# Binder design against the hydrogenase maturation factor HypA

Target, HypA from a Verrucomicrobiota bacterium (possibly one domain of it): MILHEFSIAQTIVQAVLAELKKVQPSRLVRARIVAGGLHQLVSANLTFAYKVLTKETPAAGSFLSIRRVPITAECRQCHWRGKIRGALFACGRCKSGDIEITGGRELYLDSIEVEQGDPS

Starting design, a 65-residue minibinder: QEVDLPEEVRERLEEAVRRKRIRYAMFIHRGRVYAIRRRRDPDTGEDYYVLYDGDREVVARPIPQ

Co-folded model of the target and the binder:
């Protein structure tokens, strides 16, 4: 059903849990990822998958935020550099299809925060 | 060392000192992994934040009352 987002969420949760092992005991509050546009992630699906996969882990209840990186390209014909908007992968200036994708492939855990947790 | 810190990294540390809420944070800046840990001086009982570049301690900041 949302297999793409679940596969990505599994990788994210693995990275989160590896970081939490460095700070035991821990209660994660926030994790942030950087996600490039080429992954075509639906935020709601990824957030749902993250919630399901963290339910019985030290990351349960934490918030996942997503920093999106646009798809960017450089034209090999006219050397235009810019963002690719929509489905048309072409130079924004000369309309050539002879472009190199220079950004939008990113996918990694960018940060985590663990707060002062236990009032006891 | 401290004077060589990127502006964004220094701002993250200063924000931690102002907010005083985090115990641990990890973040990536320009491909490098940084961490901020809350520590307590065992002699004075005062809290402070330590900034790490990977595993190397770079700077410590006391947390004002």
């Amino acid at each position: 059903m949302i297999l793409h987002e679940f596969s990505i969420a599994q990788t994210i949760v693995q990275a989160v849990l590896a970081e939490l092992k460095k700070v035991q005991p821990s209660r994660l509050v926030r994790a942030r990822i950087v996600a490039g546009g080429l992954h075509q992630l639906v935020s709601a699906n990824l957030t749902f998958a993250y919630k399901v996969l963290t339910k019985e882990t030290p990351a349960a209840g934490s918030f996942l935020s997503i920093r999106r990186v646009p798809i960017t390209a450089e034209c090999r014909q006219c050397h235009w550099r810019g963002k690719i908007r929509g489905a048309l992968f072409a130079c924004g200036r000369c309309k050539s299809g002879d472009i190199e994708i220079t950004g939008g492939r990113e996918l990694y855990l960018d940060s985590i925060e663990v707060e002062q947790g236990d009032p006891s | 060392q401290e004077v060589d810190l990127p502006e964004e990294v220094r701002e993250r540390l200063e924000e931690a000192v102002r907010r005083k809420r985090i115990r641990y944070a990890m973040f990536i800046h320009r491909g490098r992994v940084y961490a901020i840990r809350r520590r307590r001086d065992p002699d004075t009982g005062e809290d402070y934040y330590v900034l790490y570049d990977g595993d190397r301690e770079v700077v410590a900041r006391p947390i004002p009352q």

Every structure and every effect on binding described here was computed by a structure prediction model; none was measured in a laboratory.

## Phenylalanine 27 to tyrosine

This mutant carried one replacement, phenylalanine 27 to tyrosine, in the binder's first strand. It was expected to hurt binding badly, so the starting design remained the current lead. Phe27 had rested against the target's Ser111. With tyrosine there, the model no longer settled on a way for the two proteins to dock, so no new contact could be read. Tyrosine differs from phenylalanine only by a hydroxyl group, which suggests that this spot had little tolerance for added size or polarity.

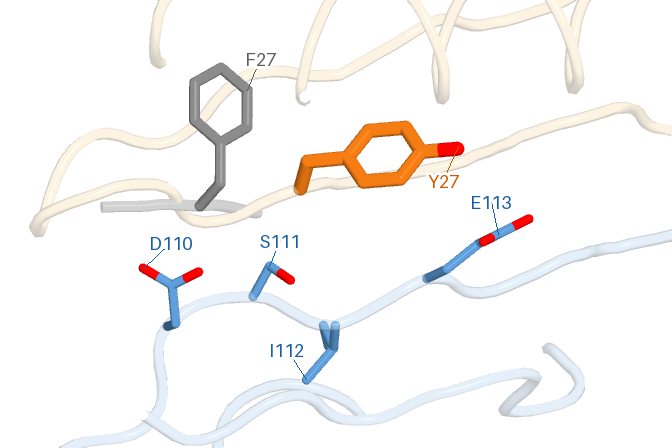
Phenylalanine 27 to tyrosine, with the old side chain in gray, the new one in orange and the target's Asp110, Ser111, Ile112 and Glu113 in blue. Dashes in these pictures mark polar contacts in a single prediction; some don't hold up in repeat predictions, and the text doesn't count them.

## Replacements at Arg21, Phe27, Ile28 and Arg38

Four replacements were made together: arginine 21 to asparagine, phenylalanine 27 to tyrosine, isoleucine 28 to threonine and arginine 38 to isoleucine. Again a large loss was expected, and the lead did not change. In the lead, the binder's Arg21 formed a salt bridge with the target's Glu115, and its backbone hydrogen-bonded to that of Gln116. Ile28 lay against Tyr108 and paired through its backbone with Asp110, while Arg38 rested on Gln116. The mutant had no dependable docked arrangement. Tyrosine 27 alone had already been expected to do this much harm, so the other three replacements could not be judged. Asparagine, being uncharged, could not have kept the salt bridge to Glu115, which may have added to the loss.

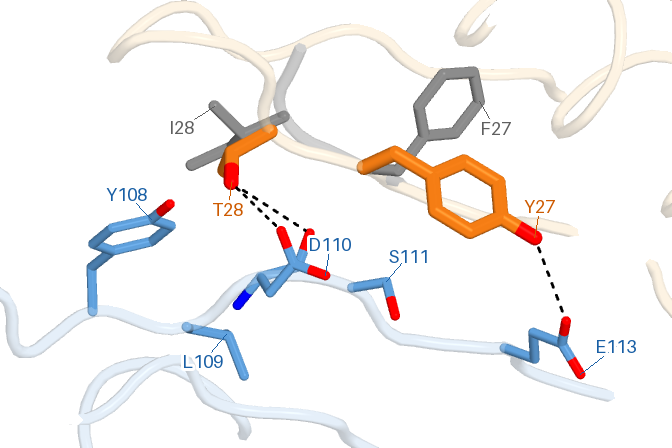
Isoleucine 28 to threonine and phenylalanine 27 to tyrosine, beside the target's Tyr108, Leu109, Asp110, Ser111 and Glu113.

## Arginine 12 to aspartate

Here arginine 12, in the binder's first helix, became aspartate. The replacement was expected to hurt binding severely, and the current lead stood. That was a surprise on charge alone: Arg12 sat near the target's Arg32, two positive charges that should repel, whereas aspartate should have attracted Arg32. The model nevertheless lost its hold on how the partners fit together. The contacts do not explain this result.

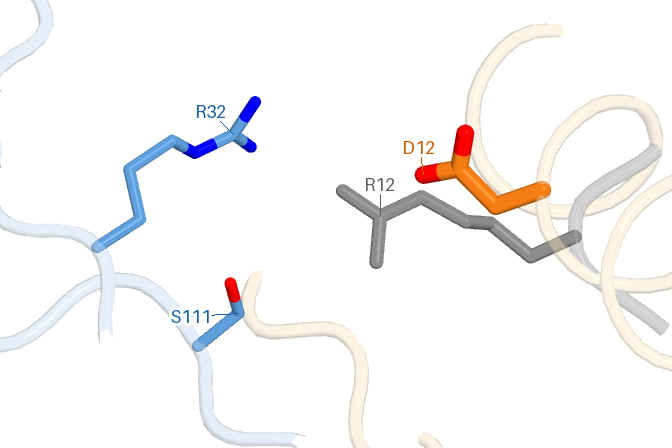
Arginine 12 to aspartate, laid onto the earlier design's pose, with the target's Arg32 and Ser111.

## Replacements at Arg23, Met26, Ile28 and Arg38

This mutant combined arginine 23 to valine, methionine 26 to histidine, isoleucine 28 to histidine and arginine 38 to glutamine. Together they were expected to hurt badly, and none was carried forward. The side chain of Arg23 had hydrogen-bonded to the backbone of the target's Pro25 and lain along Gln116, while its backbone paired with Val114. Met26 had covered the target's Glu19 and Leu109, and Ile28 had covered Tyr108; both also paired through their backbones, with Ile112 and Asp110 respectively. No reliable placement survived the changes. Two nonpolar side chains had given way to more polar histidines, a likely but unproven source of trouble, since nothing here separated the four.

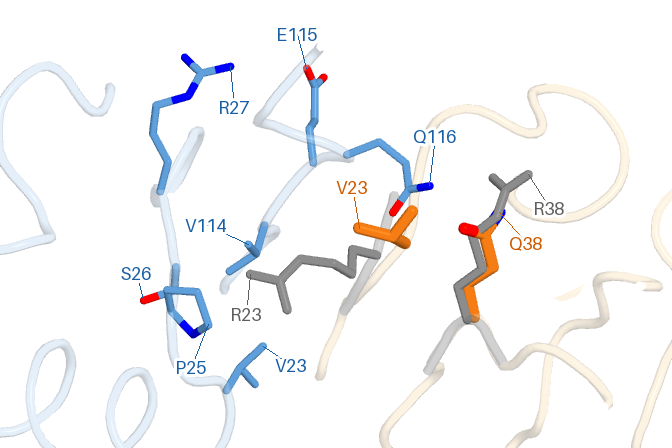
Arginine 23 to valine and arginine 38 to glutamine, laid onto the earlier design's pose, near the target's Val23, Pro25, Ser26, Arg27, Val114, Glu115 and Gln116.

## Arginine 23 to glutamine

Arginine 23, at the start of the first strand, was replaced by glutamine. Binding was expected to stay about the same, and the lead was kept. The side-chain hydrogen bond to the backbone of the target's Pro25 disappeared, but the backbone pairing with Val114 held, and Gln23 touched Val114, Glu115 and Gln116. Elsewhere, the binder's Arg19 gained salt bridges to the target's Glu113 and Glu115. These gains may have offset the lost hydrogen bond, leaving little net change.

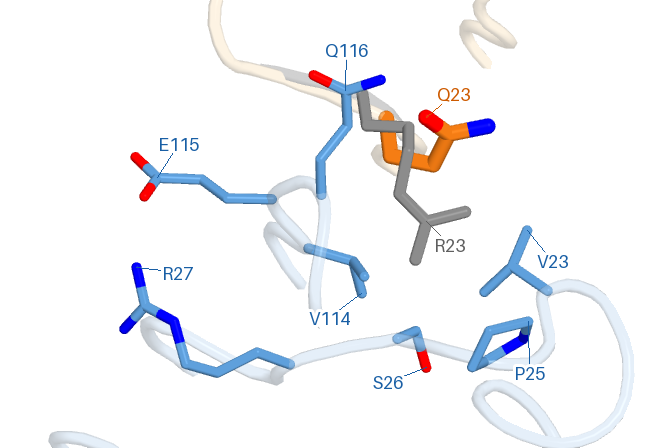
Arginine 23 to glutamine, with the target's Val23, Pro25, Ser26, Arg27, Val114, Glu115 and Gln116.

## Isoleucine 22 to arginine

Isoleucine 22, in the loop leading into the first strand, became arginine. A large loss was expected, and the current lead was unchanged. Ile22 had leaned on the target's Glu113. An arginine might have been thought welcome beside that acidic residue, yet the predicted complex fell apart. One reading is that the bulky nonpolar side chain mattered more here than an opposite charge.

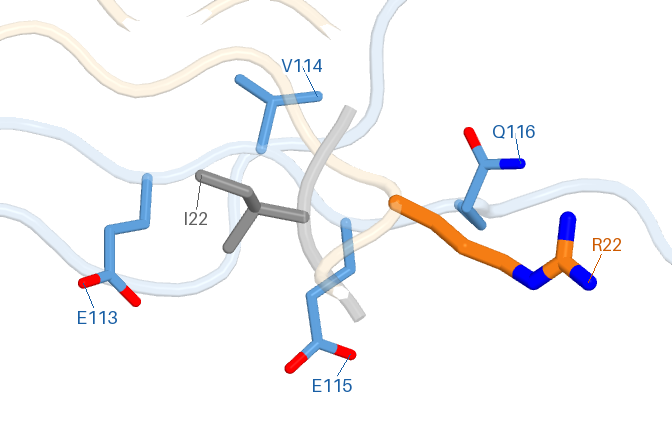
Isoleucine 22 to arginine, laid onto the earlier design's pose, with the target's Glu113, Val114, Glu115 and Gln116.

## Arginine 38 to glutamate

In the binder's second strand, arginine 38 was exchanged for glutamate. This was expected to hurt binding greatly, so the lead stayed in place. Arg38 had rested against the target's Gln116, and after the swap the model offered no trustworthy docking. The replacement reversed a charge close to a stretch of target that also holds Glu113 and Glu115, so repulsion between negative charges is a plausible cause.

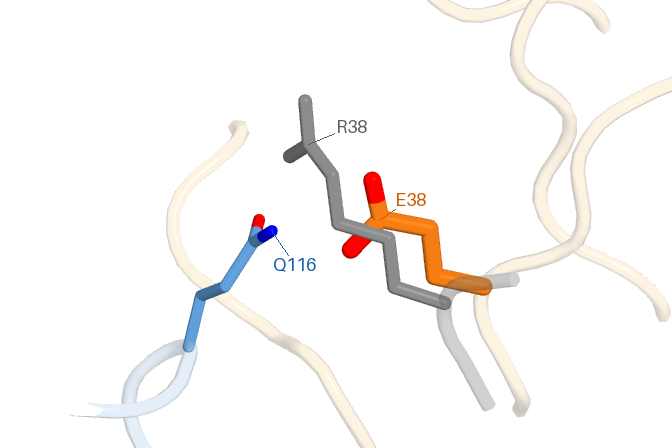
Arginine 38 to glutamate, with the target's Gln116.

## Replacements at Arg23, Ala25, Met26 and Arg38

The next mutant held arginine 23 to asparagine, alanine 25 to asparagine, methionine 26 to leucine and arginine 38 to glutamine. It was expected to hurt badly and was set aside. In the lead, Ala25 sat against the target's Glu113 and Met26 against Glu19 and Leu109, with Arg23 and Arg38 both reaching Gln116. None of these contacts could be traced afterward, because the docking was no longer settled. Leucine is nonpolar like methionine, so polarity at position 26 was an unlikely culprit, but the group could not be untangled from this mutant alone.

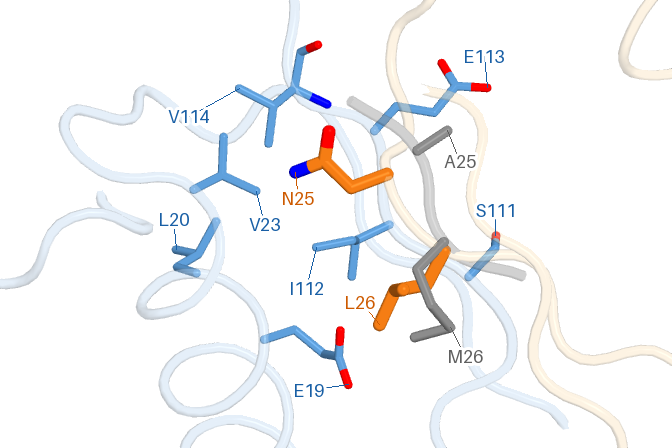
Methionine 26 to leucine and alanine 25 to asparagine, laid onto the earlier design's pose, around the target's Glu19, Leu20, Val23, Ser111, Ile112, Glu113 and Val114.

## Replacements at Val3, Ala25, Met26 and Val33

Valine 3 to proline, alanine 25 to leucine, methionine 26 to arginine and valine 33 to isoleucine were tried together. The set was expected to hurt binding heavily, leaving the lead as it was. Val3 and Val33 had no lasting contact with the target, whereas Ala25 touched Glu113 and Met26 covered Glu19 and Leu109. The mutant's position on the target could not be pinned down. Putting a charged arginine where methionine had met Leu109 may have contributed, although the other three replacements remained possible causes.

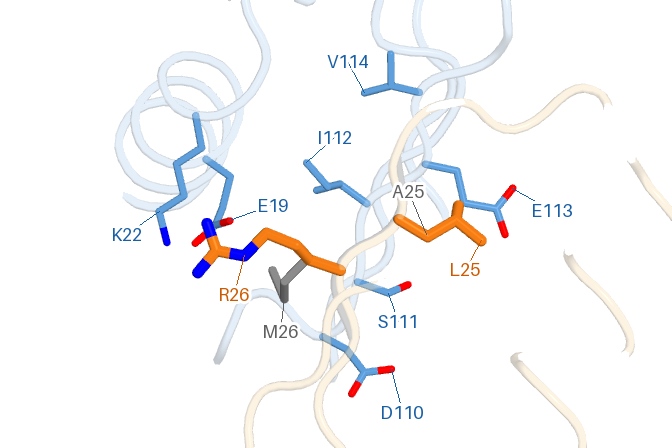
Methionine 26 to arginine and alanine 25 to leucine, laid onto the earlier design's pose, near the target's Glu19, Lys22, Asp110, Ser111, Ile112, Glu113 and Val114.

## Tyrosine 24 to histidine

Tyrosine 24, in the first strand, became histidine. The mutant was expected to hurt binding by a wide margin, and the current lead survived. Tyr24 had one of the richest sets of contacts in the interface: a hydrogen bond to the target's Glu19, a broad face against Val23, Ile112 and Val114, and backbone pairing with Val114. No stable arrangement was predicted with histidine. Histidine is aromatic too, but smaller and more polar, so it probably suited those three nonpolar target residues less well.

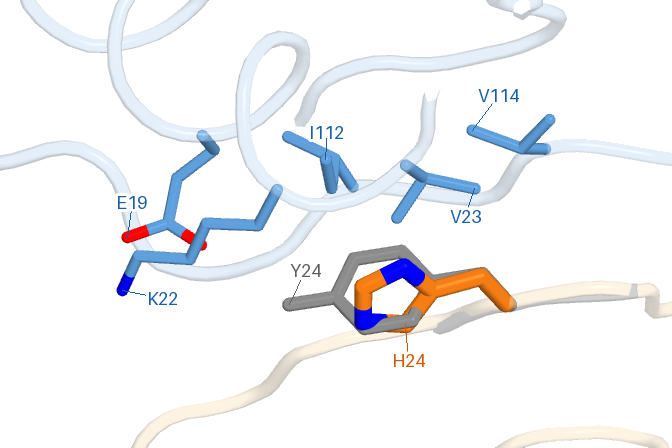
Tyrosine 24 to histidine, laid onto the earlier design's pose, with the target's Glu19, Lys22, Val23, Ile112 and Val114.

## Arginine 23 to valine

Arginine 23 was replaced by valine, this time alone. The replacement was expected to help, and the valine was carried forward in a new current lead. The side-chain hydrogen bond to the backbone of the target's Pro25 was given up, as was Arg38's contact with Gln116 and the backbone bond between Arg21 and Gln116. In return, Val23 lay against Val114, Glu115 and Gln116 while keeping its backbone pairing with Val114, and the binder's Arg19 formed a salt bridge with Glu113. Arg21 also came near the target's Arg27, a like charge. Valine's nonpolar side chain probably suited the neighboring Val114. The result also showed that valine 23 by itself was not what sank the earlier group containing it.

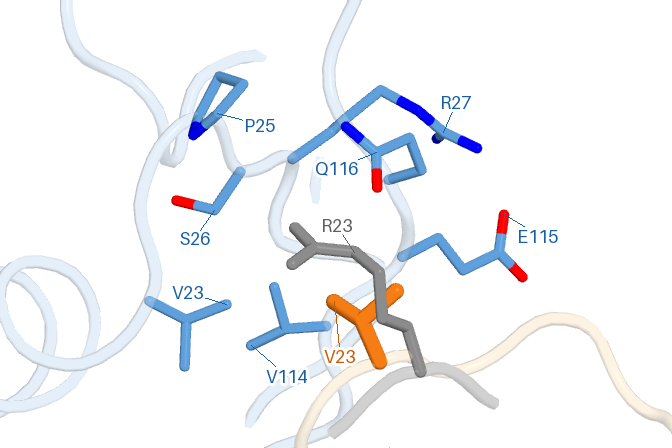
Arginine 23 to valine, with the target's Val23, Pro25, Ser26, Arg27, Val114, Glu115 and Gln116.

## Glutamate 46 to leucine

Glutamate 46, in the third strand, was changed to leucine. No real difference in binding was expected, and the lead was retained. Neither side chain had a lasting contact with the target, which fits the flat outcome.

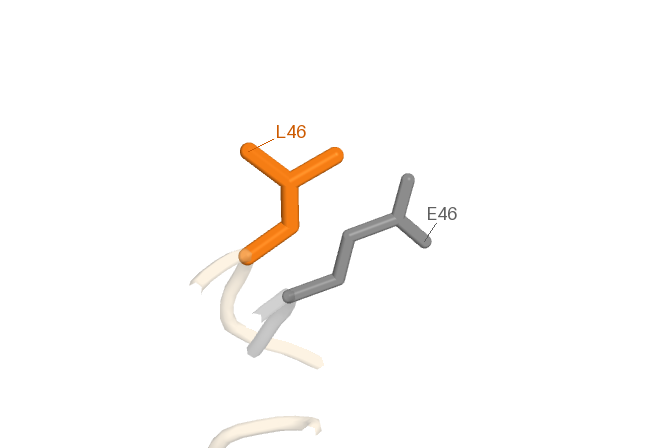
Glutamate 46 to leucine, with no target residue close enough to be drawn.

## Alanine 25 to asparagine

Alanine 25 became asparagine on its own. It was expected to hurt binding severely, and the current lead held. The small nonpolar side chain had touched the target's Glu113; with asparagine, the predicted docking dissolved. A polar amide seems to have been poorly suited to this place in the strand. This replacement alone was therefore enough to account for the failure of the earlier group that included it.

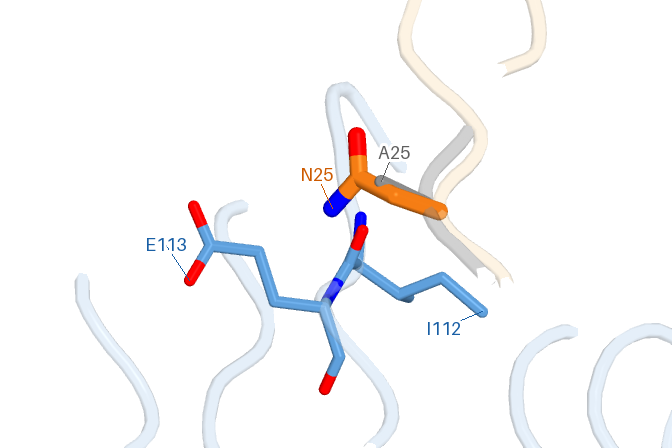
Alanine 25 to asparagine, laid onto the earlier design's pose, with the target's Ile112 and Glu113.

## Isoleucine 22 to asparagine

Isoleucine 22 was replaced by asparagine. Once more a large loss was expected, and nothing was carried forward. In the current lead, Ile22 made only light contact with the target's Glu113, Val114 and Glu115, yet the model could not place the mutant with any assurance. As with arginine earlier, a polar side chain had displaced a nonpolar one, which probably mattered more than the thin contacts suggested.

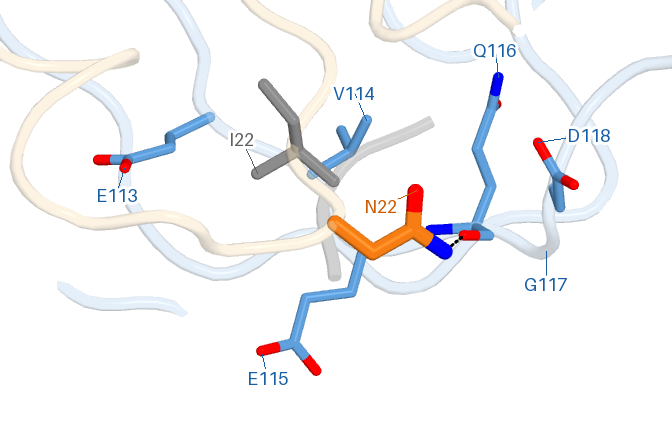
Isoleucine 22 to asparagine, with the target's Glu113, Val114, Glu115, Gln116, Gly117 and Asp118.

## Replacements at Arg19, Ile22, Tyr24 and Phe27

This mutant joined arginine 19 to lysine, isoleucine 22 to alanine, tyrosine 24 to valine and phenylalanine 27 to tryptophan. It was expected to hurt badly, and the lead did not move. Arg19 had bridged the target's Glu113 and Glu115 despite sitting near Arg30, Ile22 had brushed the same acidic stretch, Tyr24 had held Glu19 and the nonpolar patch, and Phe27 had met Ser111. No defined interface remained. Valine cannot make a side-chain hydrogen bond, so the link from Tyr24 to Glu19 was necessarily lost, but the share of each replacement stayed unknown.

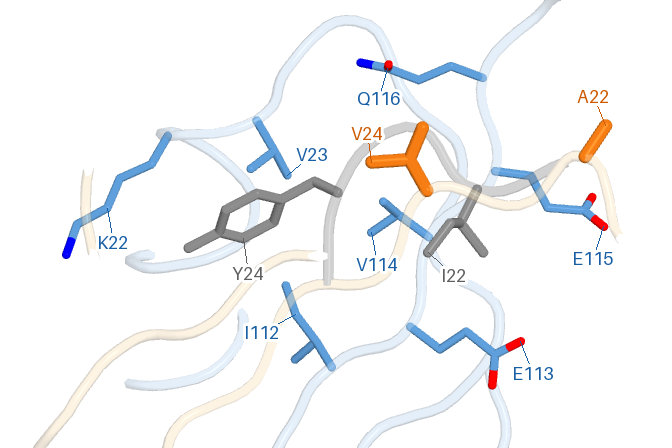
Tyrosine 24 to valine and isoleucine 22 to alanine, around the target's Lys22, Val23, Ile112, Glu113, Val114, Glu115 and Gln116.

## Valine 33 to threonine

Valine 33, in the second strand, became threonine. Binding was expected to be essentially unaffected, and the current lead was kept. The position had no lasting contact with the target before or after, so a modest change in polarity there probably had little to act on.

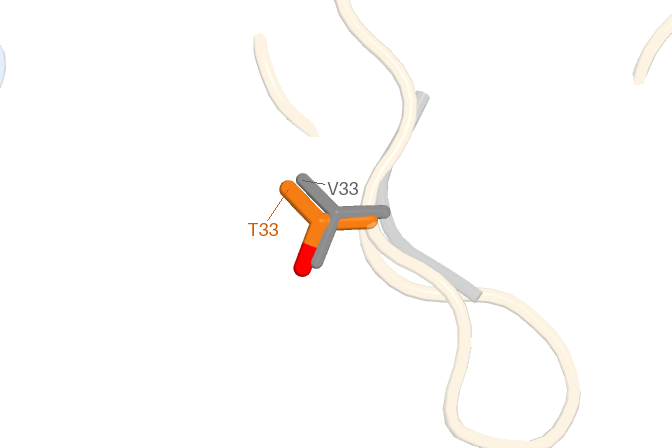
Valine 33 to threonine, with no target residue close enough to be drawn.

## Replacements at Val3, Ala25, Val33 and Val59

Valine 3 to alanine, alanine 25 to leucine, valine 33 to threonine and valine 59 to alanine were made together. The set was expected to help, and all four were carried forward in a new current lead. Only position 25 touched the target: Leu25 stayed against Glu113, as alanine had. Around it, the backbone bond between the binder's Arg21 and the target's Gln116 returned and Met26 reached Ser111, while Val23 lost its contact with Val114. Leucine's larger nonpolar side chain may have helped, but it was never tested alone. Threonine 33 had made no difference by itself, and the gain could not be assigned within the group.

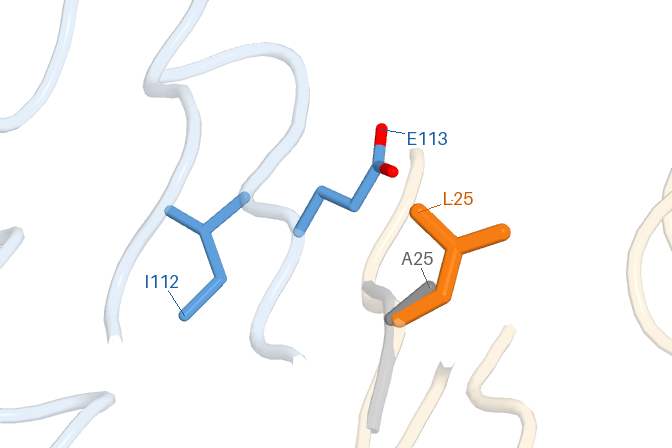
Alanine 25 to leucine, with the target's Ile112 and Glu113.

## The best design

The last lead was the best overall, and was expected to bind far better than the starting design. It carried valine 23, alanine 3, leucine 25, threonine 33 and alanine 59.

Final design: QEADLPEEVRERLEEAVRRKRIVYLMFIHRGRTYAIRRRRDPDTGEDYYVLYDGDREVAARPIPQ

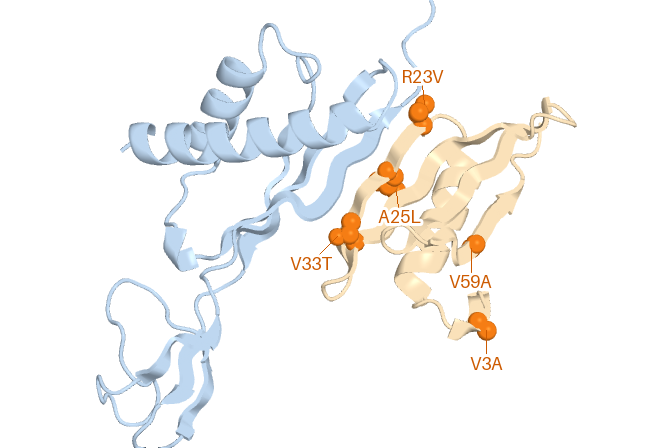
The whole final complex, with the target in pale blue, the binder in pale orange and the side chains that differ from the start as orange spheres.

## What HypA wants from a binder

The predictions favored a binder whose first strand, residues 23 to 28, pairs along the target's strand from Tyr108 to Glu115. Position 24 favored tyrosine, which joins a hydrogen bond to Glu19 with cover for Val23, Ile112 and Val114. Position 27 favored phenylalanine: tyrosine alone was expected to be very harmful, and tryptophan appeared only in a failed group. Position 23 favored valine over arginine, with glutamine no better than arginine. Position 25 favored a nonpolar side chain. Asparagine was expected to fail there, while leucine appeared in one improved group and one failed one.

Isoleucine was favored at position 22, despite its light contacts. Methionine 26 and isoleucine 28 were best left alone, though their replacements were only ever tried in groups. Near the target's Glu113 and Glu115, the predictions favored positive charge from Arg19 and Arg21, again without a test of either alone. Glutamate at position 38 was to be avoided, as was aspartate at position 12, for reasons the contacts do not reveal. Positions 33 and 46, away from the target, tolerated the single replacements tried and offered little to gain.